User: The target is [ribosomal protein bS18]-alanine N-acetyltransferase from Clostridia: MSLEIYPMELSDFQKIEPILYEKFDDFWTPNIFKGELENQNSYYFVAKNDDFIVGFAGISLCFDEATVTNIVIHKENRNLGIGSQLLEKLIQIAKQKNCTSITLEVNEKNIAAIQLYKKFHFETVGLRKQYYNHTDNAIIMTKILPKQ

The starting nanobody, numbered sequentially along its chain, is: EVQLVESGGGLVQAGDSLRLSCTASGRTSGIKFAAWFRQAPGKEREFVSVIRLSRGTTDYADSVRGRFSISADSAKNTVYLQMNSLKPEDTAVYYCAVTESYTVGGLDRPESYQHWGQGTQVTVSS

A model of the two together, with the target as the first chain:
Amino acid sequence: MSLEIYPMELSDFQKIEPILYEKFDDFWTPNIFKGELENQNSYYFVAKNDDFIVGFAGISLCFDEATVTNIVIHKENRNLGIGSQLLEKLIQIAKQKNCTSITLEVNEKNIAAIQLYKKFHFETVGLRKQYYNHTDNAIIMTKILPKQ
Amino acid sequence: EVQLVESGGGLVQAGDSLRLSCTASGRTSGIKFAAWFRQAPGKEREFVSVIRLSRGTTDYADSVRGRFSISADSAKNTVYLQMNSLKPEDTAVYYCAVTESYTVGGLDRPESYQHWGQGTQVTVSS
């Protein structure tokens, strides 16, 4: 696998839009996402394997706090370390932008993702009851980003 | 706890306009997306429109695009649905819904929203 991470452009979204619901995880709606890509306080990246888009992820900045808005992996490419590499890039950008924290939310039953986030030193800071599909709790996890 | 109250429904004729309101109360500061759904008798709840509150970015179901407009007044904790050129097919109970999370998945799915109003009836006669 020759996985490479690039800043996401509108042309990347246009390539995956026709197959979005079939091949990727659920995510927003097309116009909401296009608006996010055009916003100066949002940073999105695509993961490509030999020019094939296999995932994307992004953060939204508010003052010195970053929030992960999406991590979306192609259904046929899961468990290949793509989420880990995208997360590394998001953390790197948050540090470059002088953020003091990065926060995400994850389904309590997604044990693999939670273990990955713990490996990257995210810690549980909260919980939203019966959040996903009105059944599963959302775990809120935050990573503190020390100054250099 | 977030509580939502819709208003503005009623009986109108085809071609008329109507404006729905959804006022949020309680712990509203964390709301990220607000949406309108509708449900006609005997049918499933159908996506109508969504707004990302911090950006003002909007999206619409194809059946209403160009006719309906969603907007928000953050000072009043209120989201609006302006419905123009109404058709009998728009007859439904209209629900507003909100979520406090960016990671809920598809914003056109009812399952992405944790807080719902009771709904307001819109009836469009021919």

Every structure and binding outcome here is computed rather than measured.

What does L107S do to the binder?

Advisor: L107 rests against the target's W28 and I32. With serine, predicted binding is about the same, so the starting nanobody remains the working design. S107 keeps the W28 contact and hydrogen-bonds to target T29, which may offset the lost hydrophobic packing.

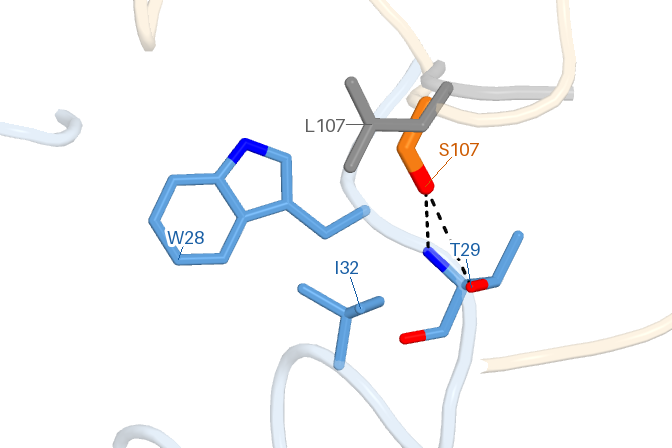
L107S beside target W28, T29 and I32, with the old side chain gray, the new one orange and target residues blue. These views use one predicted model apiece and draw its polar contacts as dashes; the text follows the consensus of the predictions, so the two can differ.

User: What about G105F?

Advisor: G105 shares a backbone hydrogen bond with target W28. This variant is expected to be a much weaker binder. It has no reliable placement on the target, perhaps because a rigid ring cannot fit where glycine sits.

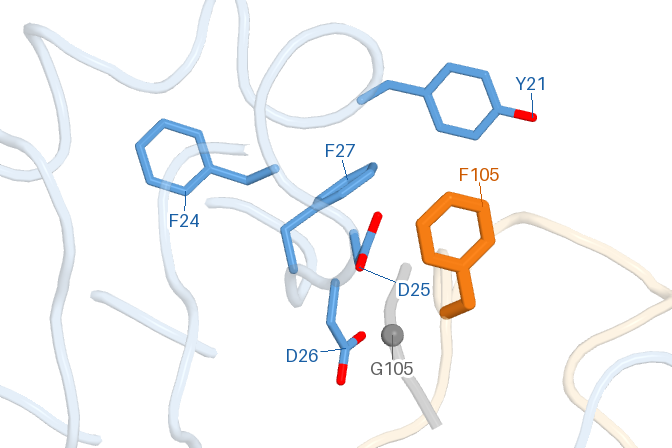
G105F with target Y21 and F24 through F27.

User: And phenylalanine in place of the leucine, L107F?

Advisor: Again the change replaces a contact with target W28 and I32, and a much weaker binder is expected. No dependable complex emerges. Since serine is tolerated, the ring's size or shape is the likely problem.

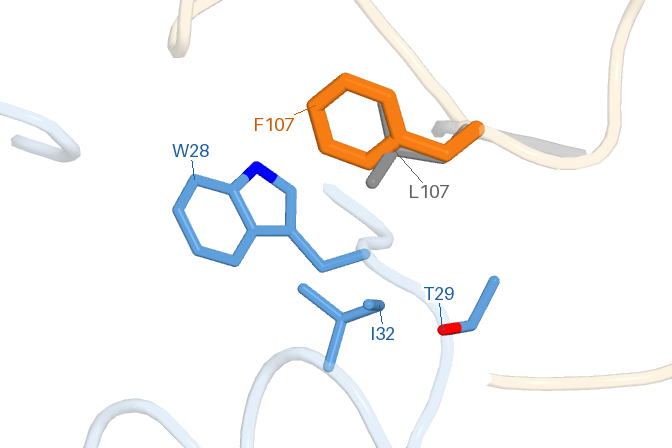
L107F with target W28, T29 and I32.

User: How does G106R fare?

Advisor: G106, in CDR3, only grazes target D26, F27 and W28. The variant is expected to be a stronger binder and becomes the working design. R106 lies against target Y21, so its long side chain probably adds packing that glycine cannot offer.

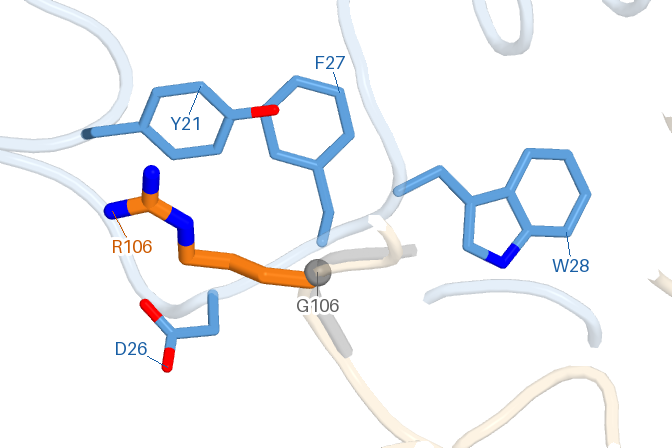
G106R with target Y21, D26, F27 and W28.

User: What happens with S101N?

Advisor: S101 hydrogen-bonds to target E105 and touches target Y131. Asparagine is expected to make a weaker binder. It meets E105 without the hydrogen bond, while binder T103, V104 and Q114 lose interactions with target Y131 and Y132. The longer side chain may push CDR3 out of position.

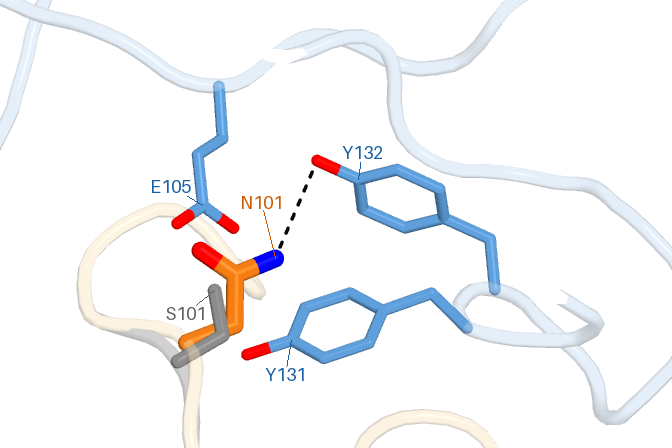
S101N with target E105, Y131 and Y132.

User: And F33Q, in CDR1?

Advisor: F33 leans on target W28. The prediction is a much weaker binder. Glutamine finds no lasting contact, and binder R55 loses its bonds to target E36, S42 and S60, suggesting that the aromatic contact also steadies CDR2.

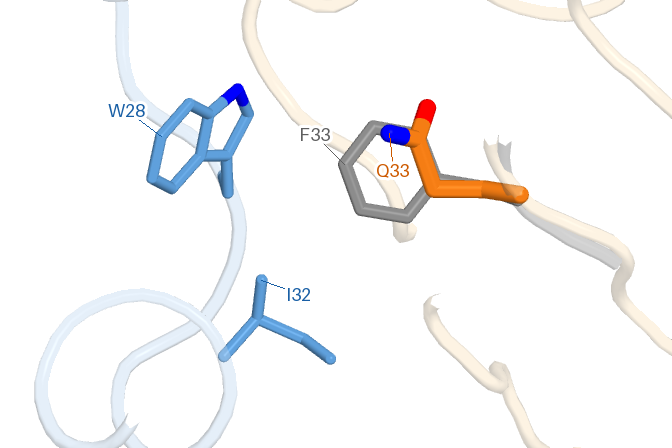
F33Q with target W28 and I32.

User: What about D59S together with R109N?

Advisor: D59 hydrogen-bonds to target T29 and N31, while R109 has no stable partner in the working design. The pair is expected to give a much weaker binder, with no trustworthy binding arrangement. Losing aspartate's bonds is the likelier cause, though neither change is tested alone.

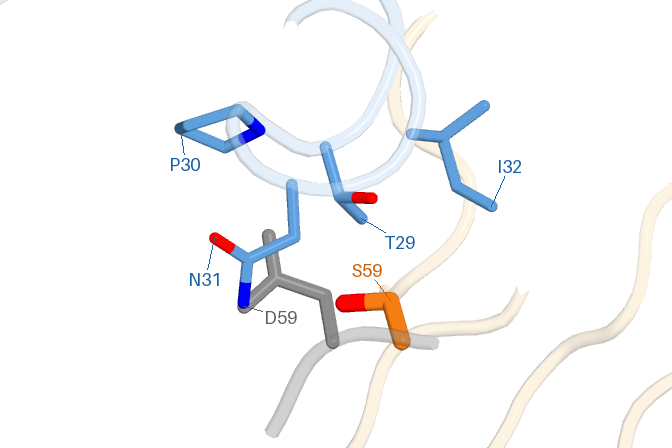
D59S with target T29, P30, N31 and I32.

User: What does T99K do?

Advisor: T99 just brushes target Y131. With lysine, a much weaker binder is expected. K99 gains no consistent partner, and binder D59, E100 and S101 lose interactions, although V104 reaches target N70. Accommodating a long, charged side chain may disturb the loops.

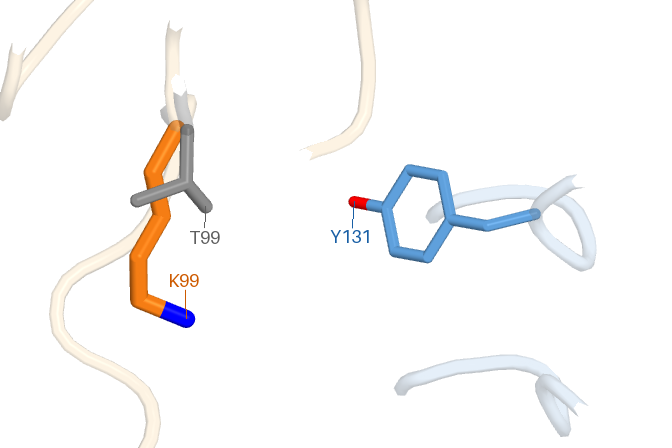
T99K with target Y131.

User: How about F33I?

Advisor: This replaces the ring against target W28 with a branched hydrophobic group. It is expected to be a much weaker binder, and its position on the target is uncertain. Taken with F33Q, this suggests that aromatic shape matters beyond hydrophobicity.

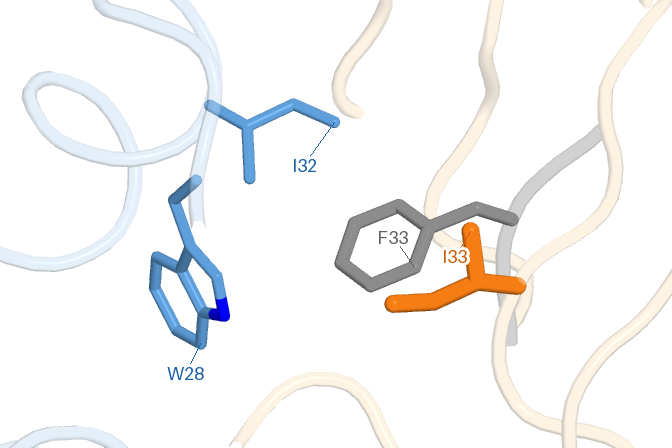
F33I with target W28 and I32.

User: And G105R?

Advisor: In the working design, G105 makes only glancing contact with target D26, F27 and W28. Arginine is expected to yield a weaker binder. It forms a salt bridge with target D25, but binder V104 comes off target Y131. As with G105F, the loop may depend on glycine's small size or flexibility.

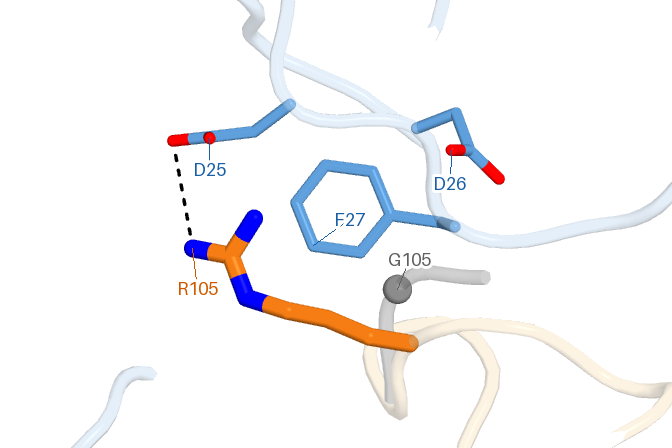
G105R with target D25, D26 and F27.

User: What comes of combining Y102S and Y113N?

Advisor: Y102 nestles against target W28, T67 and T69, and Y113's backbone bonds to target H134. A much weaker binder is the expectation. S102 keeps a backbone bond to W28 but loses the packing, and N113 merely skims target Y132. The missing Y102 ring plausibly matters most, but the effects cannot be separated.

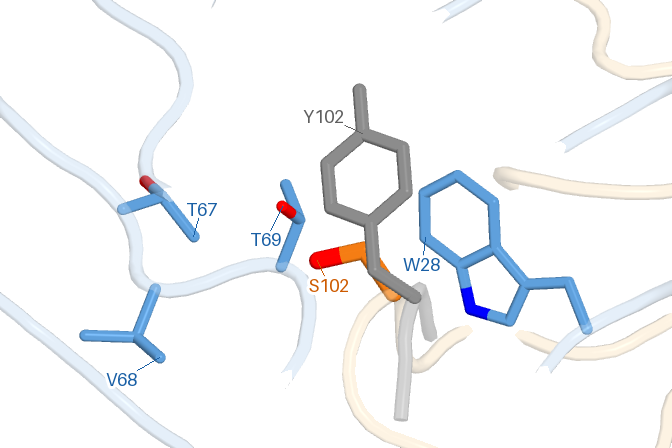
Y102S with target W28, T67, V68 and T69.

User: And V104L with R106Y?

Advisor: V104 contacts target Y131, and R106 contacts target Y21. This variant is expected to bind much more weakly. No convincing complex is predicted, so contacts cannot show which change is responsible.

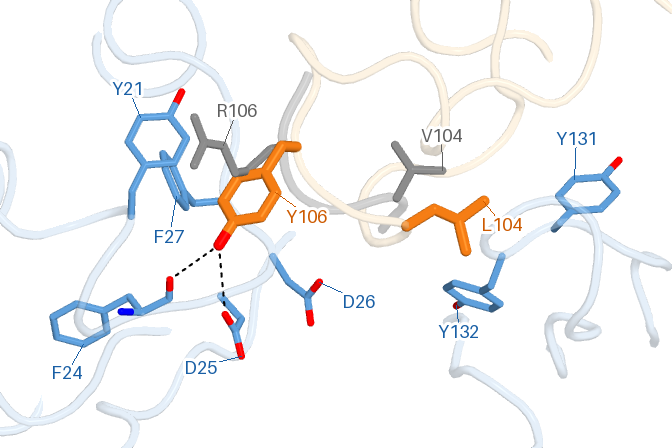
V104L and R106Y with target residues including Y21, F27, Y131 and Y132.

User: What about R52Y with T103A?

Advisor: R52 forms a salt bridge with target E36, and T103 hydrogen-bonds to target Y132. Together the changes are expected to make a stronger binder, and both join G106R in the working design. Y52 lies against target W28, I32 and E36, while A103 touches target E105. Binder R55 keeps its own salt bridge to E36 and now packs there too. Tyrosine may suit this partly hydrophobic patch better than a second arginine, though either change could supply the gain.

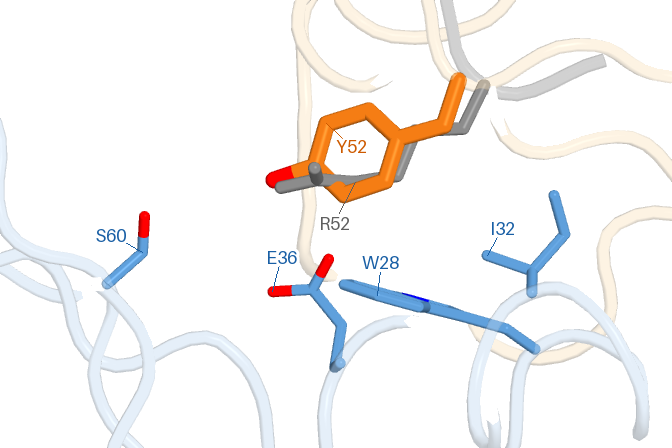
R52Y with target W28, I32, E36 and S60.

User: How does V50Q turn out?

Advisor: V50, in CDR2, sits against target I32. Glutamine there is expected to give a much weaker binder. It still touches I32 and adds a hydrogen bond to target T29, but binder E100, S101 and Q114 lose interactions with target Y131. The longer, polar side chain may shift how the nanobody sits.

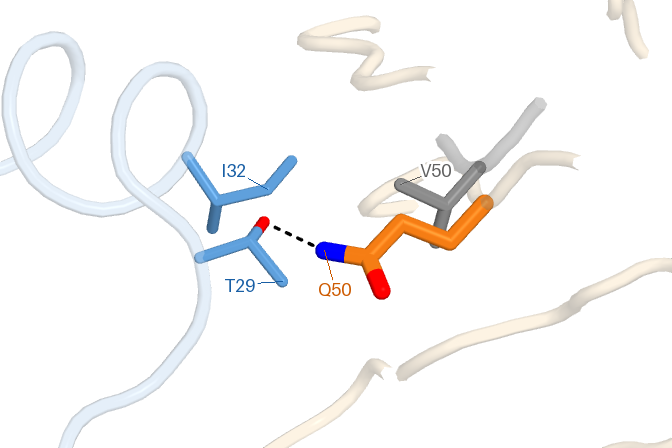
V50Q with target T29 and I32.

User: And T99V?

Advisor: T99 is at the fringe of target Y131. Expected binding is essentially unchanged, so the working design keeps threonine. Valine settles against Y131, with some rearrangement of nearby hydrogen bonds. Being close to threonine in size probably lets it fit where lysine does not.

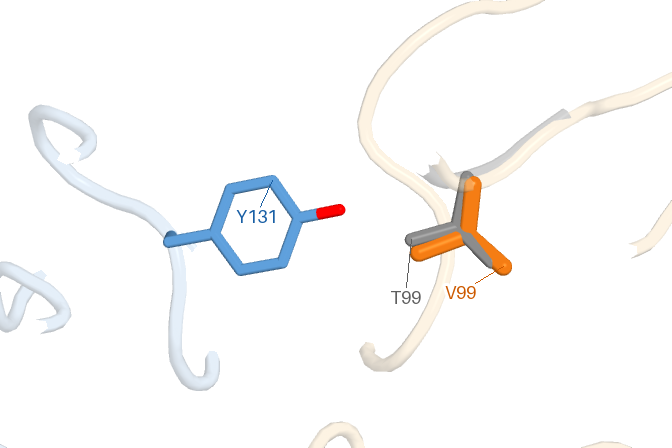
T99V with target Y131.

User: What does D108L do?

Advisor: D108 rests on target T29. The variant is expected to be a weaker binder. Leucine touches the same residue, so the contacts do not explain the drop.

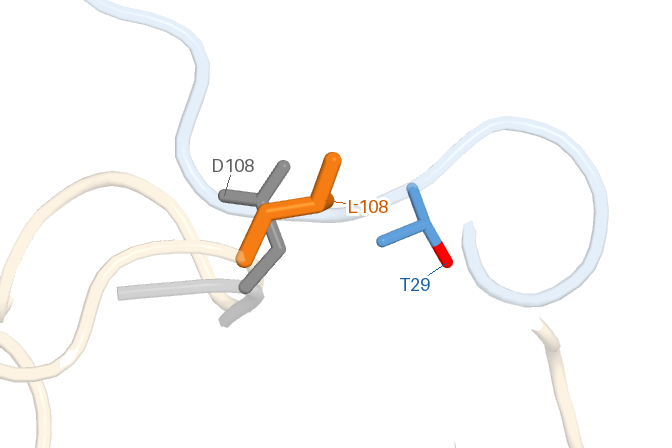
D108L with target T29.

User: What about V50W with T58H?

Advisor: V50 presses on target I32, while T58 hardly reaches target N31 and I32. A much weaker binder is expected, with no reliable bound arrangement. Tryptophan may crowd a site that also disfavors glutamine, but T58H could contribute.

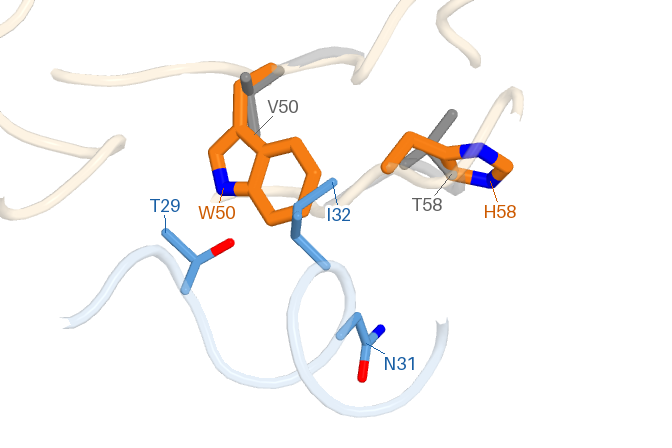
V50W and T58H laid onto the working design's pose, with target T29, N31 and I32.

User: Which design comes out best overall?

Advisor: The one carrying R52Y, T103A and G106R. It is expected to be a much stronger binder than the start, and its interface is predicted with confidence.

Its sequence is: EVQLVESGGGLVQAGDSLRLSCTASGRTSGIKFAAWFRQAPGKEREFVSVIYLSRGTTDYADSVRGRFSISADSAKNTVYLQMNSLKPEDTAVYYCAVTESYAVGRLDRPESYQHWGQGTQVTVSS

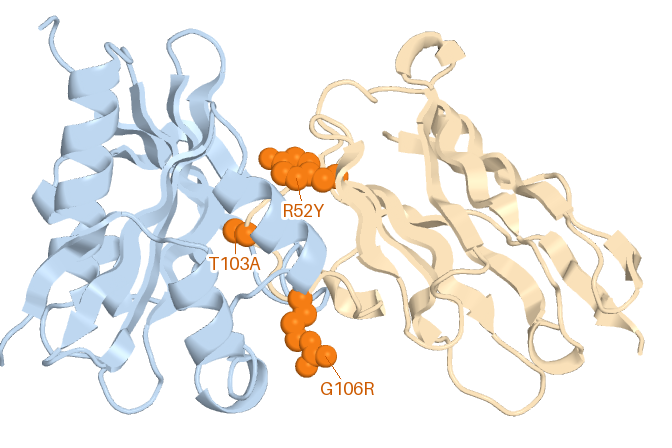
The final complex, with the target pale blue, the binder pale orange and the changed side chains as orange spheres.

User: What does this target want from a binder?

Advisor: The predictions favor aromatic and hydrophobic packing around target W28 and I32. The binder supplies rings at F33, Y52 and Y102, a compact side chain at V50, and L107, where serine also serves. The evidence for Y52, like that for A103 and Y102, comes from paired changes.

Around that center, they favor well-placed polar groups: binder R55 at target E36, D59 at target T29 and N31, and a small S101 at target E105. Arginine at binder position 106 extends the interface to target Y21, while binder E100, S101, V104 and Q114 hold target Y131.

They disfavor replacing the binder's F33 ring, putting large side chains at 50, 99 or 105, and using phenylalanine at 107, asparagine at 101 or leucine at 108. A new hydrogen bond or salt bridge does not appear to pay when contacts with target Y131 are lost along with it.